The target was YigI, a medium/long-chain acyl-CoA thioesterase from Pseudomonadota: MVRASFAKQGMLQAIGARLVSIEPGQCRIDLPYSDAVSQQQGFFHGGAIGAIGDVAAGYAAYSLMPQGSEVLTVEYKINLVKAARPPLLLAEAQVLRAGRTLTVCRSEVFRVEGSDRELCAVLQATMMRVEPAVR

The starting binder was an antibody Fv: VH: EVQLVESGGGLVQPGGSLRLSCAASGFTLRIYQVHWVRKAPGKGLEWVARIYTYDGDTRYADSVKGRFTISADTSKNTAYLQMNSLRAEDTAVYYCSRDYPKKAGALAYWGQGTLVTVSS VL: DIQMTQSPSSLSASVGDRVTITCRASQDIYPFLAWYQEKPGKAPKLLIYSADNLASGVPSRFSGSRSGTDFTLTISSLQPEDFATYYCQQGVGTPWTFGQGTKVEIK

Predicted complex (target, then binder):
């Protein structure tokens, strides 16, 4: 269950990230601004942006994997294209191509204020399927 | 110490214009949001407008959209509210306020307010 | 627009009483809820930010809490200087919106 797995994401729980939705090959995670995710000028820290983008991509990939699989990030590239201002970020990830072992995803991270949203970051990520430990 | 001092209030006829100023001291405007909030007689607080001075992004309440313009001059460390086509319901004390970046969604510093009266 | 419904509109209480003011948001505002105190002739003063964080210099008798979209300001032991009007305010989306206010009178 993606929601049960998300609840065990200690870092995301600590910063207050929330799983918004999960569908086959798609995942959305939001992150409300707090001091824990701030950088010195009052924007979201680039590390927090990367974290929600990466985890959203991981769950988008995971949603297409055989039951009992686990997922690990192999790599991602992030472009921080605009300053991420409060109050809220939304990461939207989708699978671009699902292979037997590797799944390529795109995540887009938006700043959200009311009904307006503004692109702040784009990620391309490679996810690896891992079989769970037996026993 | 952080201070915000509003000025430019006064009596004006309906349809008239005023420009309010908010002089900032103890900090530079560059990285902050500046907000205008008003309190009409016998009514509660109403948010009016804000500007992010970093990139000039502005937002307005529907009640003032198209009539009011918020701006900032960072060289003078001052924010402005240009109020055109004033109506009786715009009568209020206008406060200039600033956020604090790590206290998102809250207004930590307020000026003393300036009174705008719209009456014939 | 996000509506903030504040109750009660007024109350009277004695020095030492526990006072509770509630505010309901019309949709999820996360913890982006602030409480302000307004006294006649003075600008509003921030009391609580992010639903339950005490602002600098605010006495510890003030506290905030959240349950879903319901928010509460509590004054644990009312003091004479707490005579004022209190407002809640959401800061998640523009237009930022305030509750209609609660006037606290000391009797």
């Amino acid at each position: 269950m993606v929601r049960a797995s998300f609840a065990k994401q200690g870092m995301l729980q600590a910063i207050g990230a929330r799983l918004v939705s999960i569908e086959p090959g798609q995942c959305r995670i939001d992150l409300p601004y707090s001091d824990a995710v701030s950088q010195q000028q009052g924007f979201f820290h680039g590390g927090a942006i990367g974290a929600i983008g990466d985890v959203a991509a991981g769950y988008a990939a995971y949603s297409l994997m055989p039951q009992g699989s686990e997922v690990l990030t192999v790599e991602y590239k992030i472009n921080l294209v605009k300053a991420a201002r409060p109050p809220l970020l939304l990461a939207e990830a989708q699978v671009l191509r699902a292979g037997r072992t590797l799944t390529v995803c795109r995540s887009e991270v938006f700043r959200v204020e009311g009904s307006d949203r503004e692109l702040c970051a784009v990620l391309q990520a490679t996810m690896m399927r891992v079989e769970p430990a037996v026993r | 110490e952080v201070q915000l001092v509003e000025s430019g209030g006064g009596l004006v006829q309906p349809g008239g214009s005023l420009r309010l100023s908010c002089a900032a001291s103890g900090f530079t405007l560059r990285i902050y949001q500046v907000h205008w909030v008003r309190k009409a007689p016998g009514k509660g607080l109403e948010w009016v407008a804000r500007i992010y001075t970093y990139d000039g992004d502005t937002r307005y309440a529907d009640s003032v959209k198209g009539r009011f313009t918020i701006s900032a001059d960072t060289s003078k460390n001052t924010a402005y509210l240009q109020m055109n086509s004033l109506r009786a319901e715009d009568t209020a004390v206008y406060y200039c306020s600033r956020d604090y970046p790590k206290k998102a969604g809250a207004l930590a510093y307020w000026g003393q307010g300036t009174l705008v009266t719209v009456s014939s | 627009d996000i509506q903030m419904t504040q109750s009660p509109s007024s109350l009277s209480a004695s020095v030492g009483d526990r006072v509770t003011i509630t505010c309901r948001a019309s949709q999820d505002i996360y913890p982006f809820l602030a409480w302000y105190q307004e006294k006649p002739g003075k600008a509003p003063k921030l009391l609580i930010y992010s639903a339950d964080n005490l602002a600098s210099g605010v006495p510890s008798r003030f506290s905030g809490s959240r349950s879903g979209t319901d928010f509460t300001l509590t004054i644990s032991s009312l003091q004479p200087e707490d005579f004022a009007t209190y407002y809640c305010q959401q800061g998640v989306g523009t237009p930022w919106t305030f509750g209609q206010g609660t006037k606290v009178e000391i009797k």

The site combined target strand residues, including R18, D30, L88, R111 and E113, with loops around Y33, Q39–F43 and R85–P87. Positions are numbered sequentially along each chain. All structures and outcomes here were computed, with no experimental check. Each trial altered the template, meaning the best design so far, and was compared with it.

## Trial 1: Heavy-chain 33 and 104

Replacing Q with E at heavy-chain position 33 and A with P at 104 made the binder a better predicted fit. Q33, in CDR-H1, had no steady contact, whereas E33 formed a salt bridge with target R85, despite lying near target E113. Heavy-chain D55 and D57 lost their own bridges to R85. P104 sat against target Y33 and P86 as alanine had, perhaps stiffening CDR-H3. Neither replacement could take sole credit, and both entered the template.

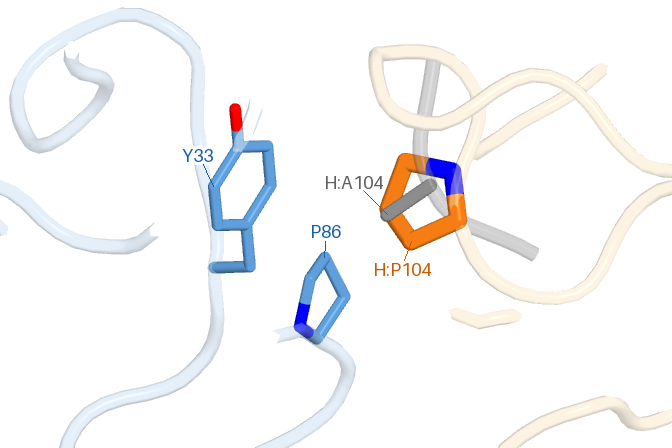
Heavy-chain A to P at 104 with target Y33 and P86, showing the old side chain in gray, the new in orange and the target in blue. The close-ups each come from a single predicted structure, whose polar contacts are dashed; only those that persist from model to model count as bonds in the text.

## Trial 2: Light-chain 28 and 91

Binding was modelled for D to E at light-chain position 28 with G to Q at 91, which hurt it badly. Position 28 kept its salt bridge with target R18, and 91 still only grazed target P87. Heavy-chain P104 lost target Y33, while heavy-chain K103 gained a bridge to target D35. These shifts did not readily explain so large a loss.

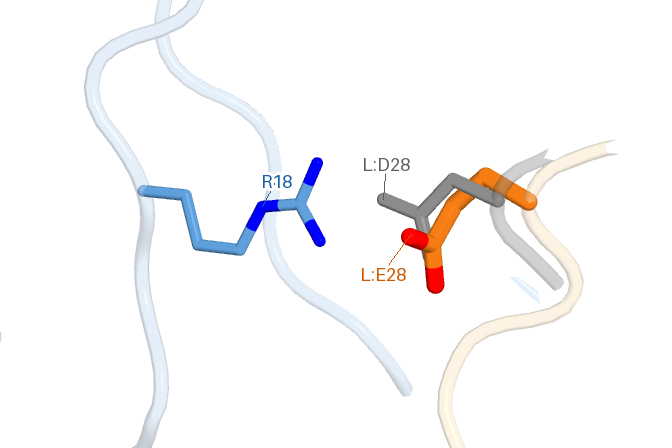
Light-chain D to E at 28 with target R18.

## Trial 3: Heavy-chain 59 and light-chain 30

When R to P at heavy-chain position 59 and Y to T at light-chain 30 were introduced, predicted binding fell sharply. The binder could not be placed reliably. R59 had formed a salt bridge with target D116, while Y30 had lain against target R18, D30, P32 and L88, hydrogen-bonding to D30. Proline lacks the charge and threonine the reach, so either could have been costly.

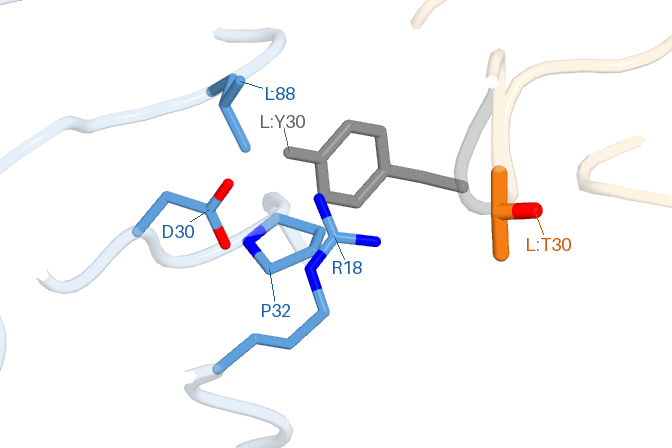
Light-chain Y to T at 30 with target R18, D30, P32 and L88.

## Trial 4: Light-chain 91 and 94

G to D at light-chain position 91 and T to K at 94 made predicted binding far worse. The original CDR-L3 residues had only brushed target P87 and E113, respectively. Lysine might seem a natural partner for E113, but no dependable pose emerged to show what either new charge did.

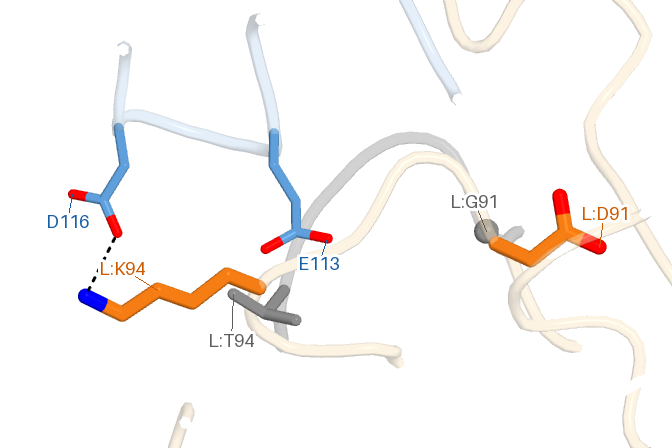
Light-chain G to D at 91 and T to K at 94 with target E113 and D116.

## Trial 5: Heavy-chain 33 and light-chain 91

Binding was computed for E back to Q at heavy-chain position 33 with G to D at light-chain 91, which weakened it greatly. Position 33 lost its bridge to target R85, although heavy-chain D55 regained one. D91 made only glancing contact with target P87. Every replacement at 91 had accompanied a large drop, hinting that glycine's small size or flexibility mattered, though none was tested alone.

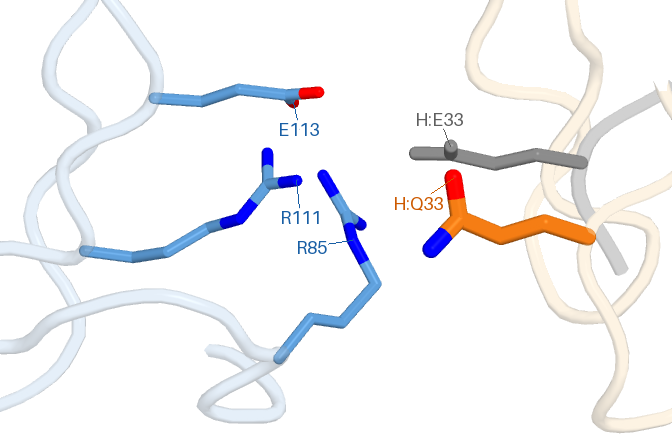
Heavy-chain E to Q at 33 with target R85, R111 and E113.

## Trial 6: Light-chain 92

When V to F at light-chain position 92 was introduced, predicted binding improved. Valine had only skimmed target P87, E113 and G114. Phenylalanine settled against P87, L88 and G114, and its backbone hydrogen-bonded to that of G114. The larger ring probably covered a nonpolar patch that valine could not fill. F92 joined the template.

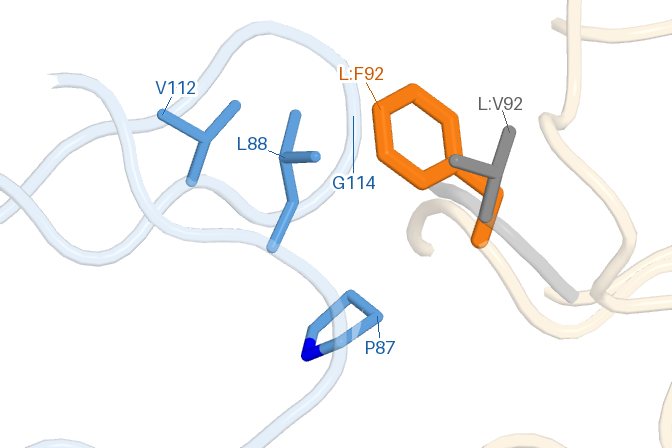
Light-chain V to F at 92 with target P87, L88, V112 and G114.

## Trial 7: Heavy-chain 102 and light-chain 93

K to N at heavy-chain position 102 and G to D at light-chain 93 left the binder predicted to bind far worse. K102 had rested on target G42, whereas the shorter asparagine only brushed target Y33 and D35. D93 pressed against target G114, but neighbouring F92 lost its backbone hydrogen bond there. Either disturbance might have contributed.

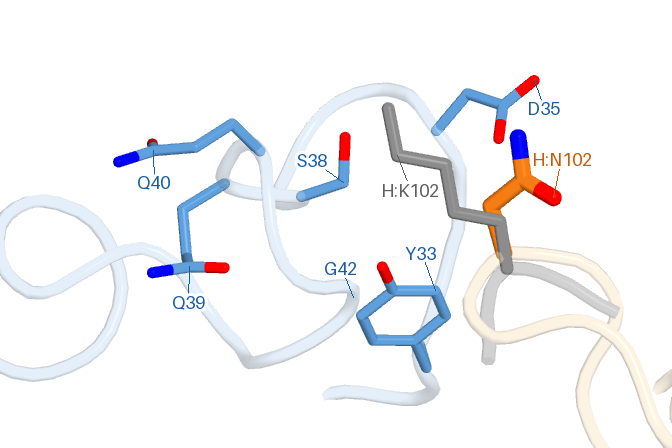
Heavy-chain K to N at 102 with target Y33, D35, S38, Q39, Q40 and G42.

## Trial 8: Heavy-chain 30 and 33

Binding was modelled for R to S at heavy-chain position 30 with E to Q at 33, which hurt it. Neither residue at 30 made steady contact. Q33 again gave up the bridge to target R85, heavy-chain D55 and D57 took over, and heavy-chain K102 left target G42. This suggested that R85 was better engaged from position 33, though an indirect effect of S30 remained possible.

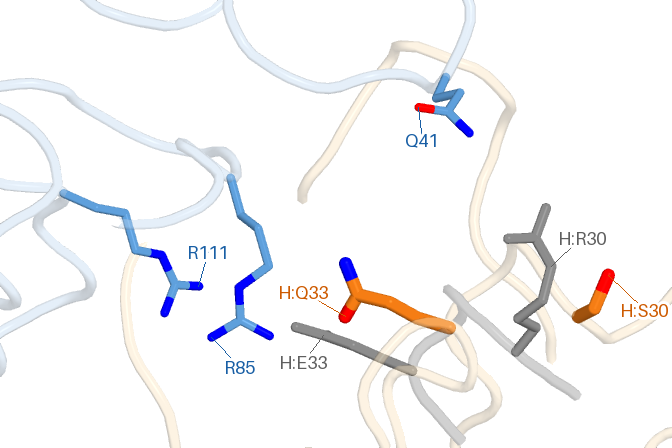
Heavy-chain R to S at 30 and E to Q at 33 with target Q41, R85 and R111.

## Trial 9: Heavy-chain 31 and 102

When I to S at heavy-chain position 31 and K to L at 102 were introduced, predicted binding declined. Serine lost isoleucine's faint contact with target Q41. Leucine exchanged lysine's firm contact with target G42 for light touches on Y33, S38 and G42. A long, flexible side chain may have suited this largely polar loop better, but the effects were not separated.

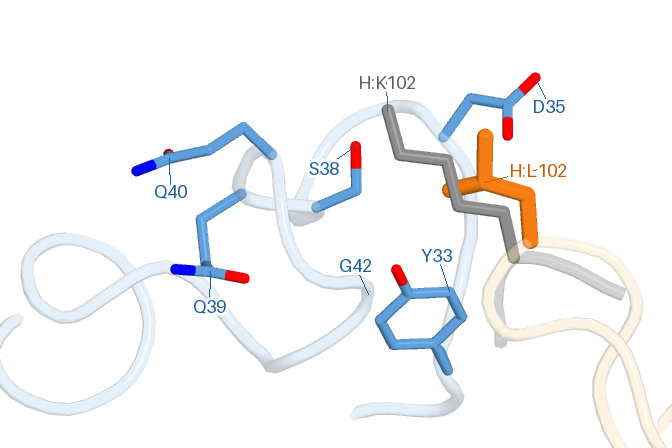
Heavy-chain K to L at 102 with target Y33, D35, S38, Q39, Q40 and G42.

## Trial 10: Heavy-chain 101

P to L at heavy-chain position 101 made little difference to predicted binding. Proline had sat against target G42, while leucine grazed Q40, Q41 and G42. Heavy-chain K102 shifted from G42 to target S38, perhaps compensating. The template kept proline.

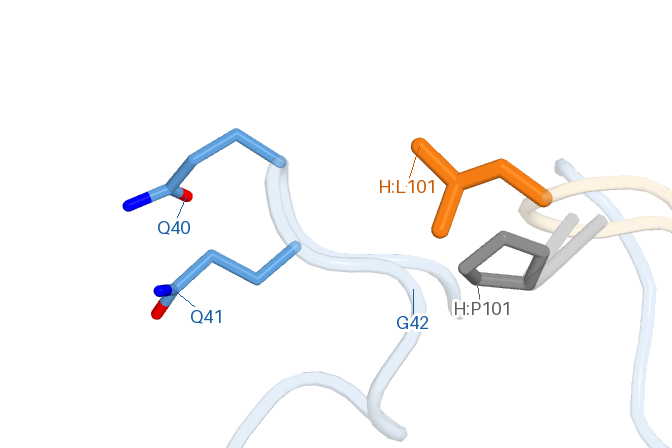
Heavy-chain P to L at 101 with target Q40, Q41 and G42.

## Trial 11: Light-chain 32 and 92

Binding was computed for F to I at light-chain position 32 with F to L at 92, which hurt it severely. I32 kept target P87 but lost P32. L92 kept target L88 and the backbone hydrogen bond, but no longer lay against P87 or G114. Heavy-chain E33 gained a bridge to target R111, apparently too little to offset losing the broad aromatic faces.

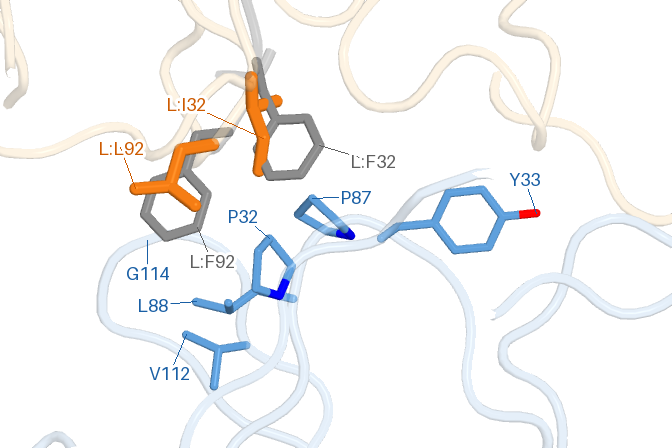
Light-chain F to I at 32 and F to L at 92 with target P32, Y33, P87, L88, V112 and G114.

## Trial 12: Light-chain 32

When F to Y at light-chain position 32 was introduced, predicted binding weakened. Tyrosine hydrogen-bonded to the target backbone at Y33 and P87 and stayed against P87, but lost target P32. Burying a hydroxyl costs it contact with water, and the new bonds seemingly did not repay both that and the lost packing.

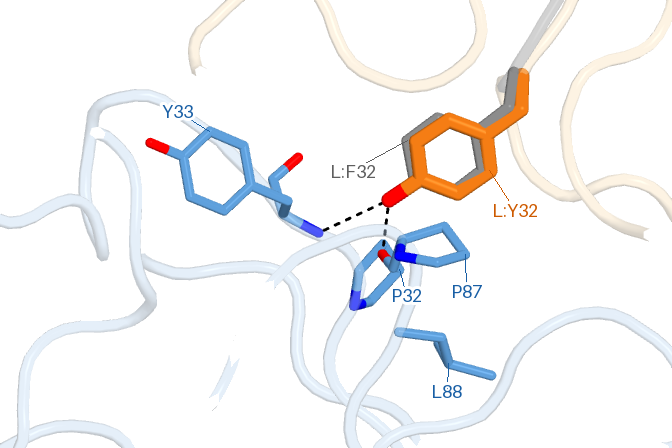
Light-chain F to Y at 32 with target P32, Y33, P87 and L88.

## Trial 13: Heavy-chain 57 and light-chain 92

D to L at heavy-chain position 57 and F to D at light-chain 92 made expected binding much worse. The pose became too uncertain to read. D57 had no steady contact in the template, so the likelier cause was a charge replacing the ring beside target P87 and L88, although this was not isolated.

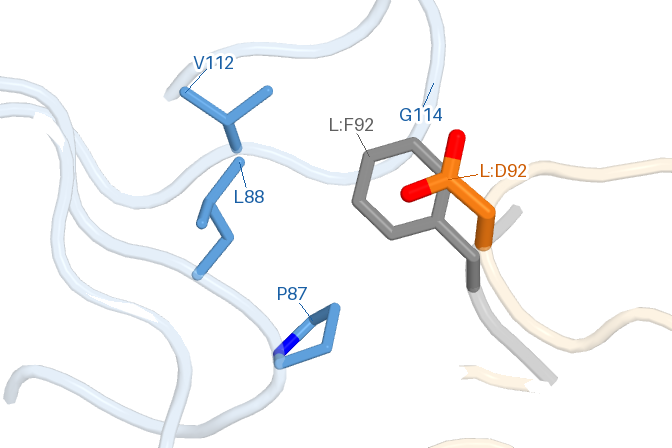
Light-chain F to D at 92 with target P87, L88, V112 and G114.

## Trial 14: Light-chain 32

Binding was modelled for F to I alone at light-chain position 32, which hurt it. Like tyrosine, isoleucine kept target P87 and lost P32, suggesting that spanning both prolines mattered. Light-chain Y30 gained a hydrogen bond to target R18 without rescuing the result. The drop was smaller than in trial 11, implying that L92 had added to that loss.

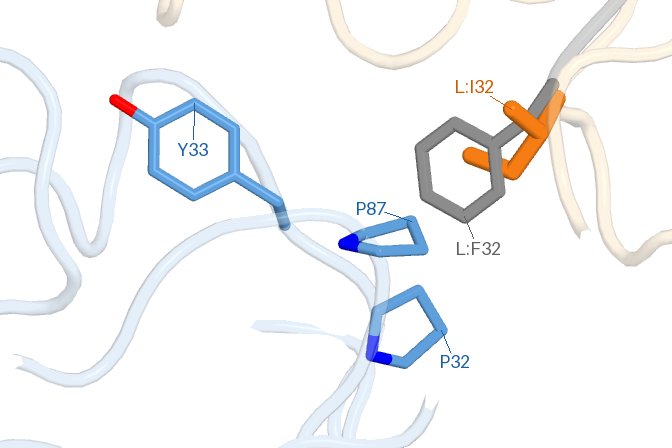
Light-chain F to I at 32 with target P32, Y33 and P87.

## Trial 15: Light-chain 92

When F to T at light-chain position 92 was introduced, predicted binding declined. Threonine preserved the backbone hydrogen bond with target G114 but lost the packing against P87, L88 and G114. The ring itself therefore seemed to supply much of phenylalanine's advantage.

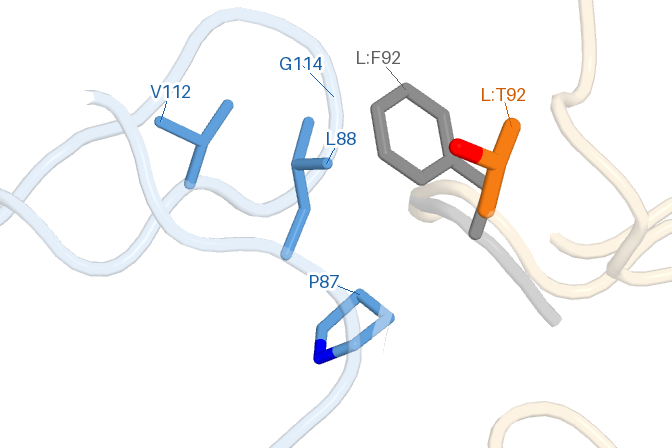
Light-chain F to T at 92 with target P87, L88, V112 and G114.

## The final design

The best design came from trial 6 and carried heavy-chain E33 and P104 with light-chain F92. It had a confidently modelled interface and was predicted to bind far better than the start.

Its sequence was: VH: EVQLVESGGGLVQPGGSLRLSCAASGFTLRIYEVHWVRKAPGKGLEWVARIYTYDGDTRYADSVKGRFTISADTSKNTAYLQMNSLRAEDTAVYYCSRDYPKKPGALAYWGQGTLVTVSS VL: DIQMTQSPSSLSASVGDRVTITCRASQDIYPFLAWYQEKPGKAPKLLIYSADNLASGVPSRFSGSRSGTDFTLTISSLQPEDFATYYCQQGFGTPWTFGQGTKVEIK

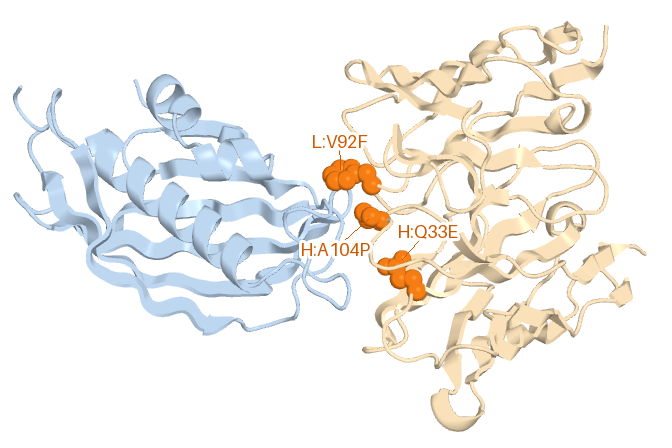
The whole final complex, with the target in pale blue, the binder in pale orange and side chains that differ from the start as orange spheres.

## What this target wants

The predictions most clearly favored phenylalanine at light-chain 32, spanning target P32 and P87, and at light-chain 92, covering target P87, L88 and G114. Light-chain Y30 extended this aromatic surface and hydrogen-bonded to target D30, though it was never replaced alone.

On less direct evidence, they favored heavy-chain charges matched to the target: E33 with R85, R59 with D116, and the untested R50 with E113. Heavy-chain K102 and P104 lay against target G42 and Y33/P86, respectively, while heavy-chain 101 tolerated leucine.

They argued against smaller or more polar side chains at light-chain 32 and 92, even when hydrogen bonds survived or appeared. Replacing the light-chain glycines at 91 and 93 also looked risky, although those replacements only came paired with others.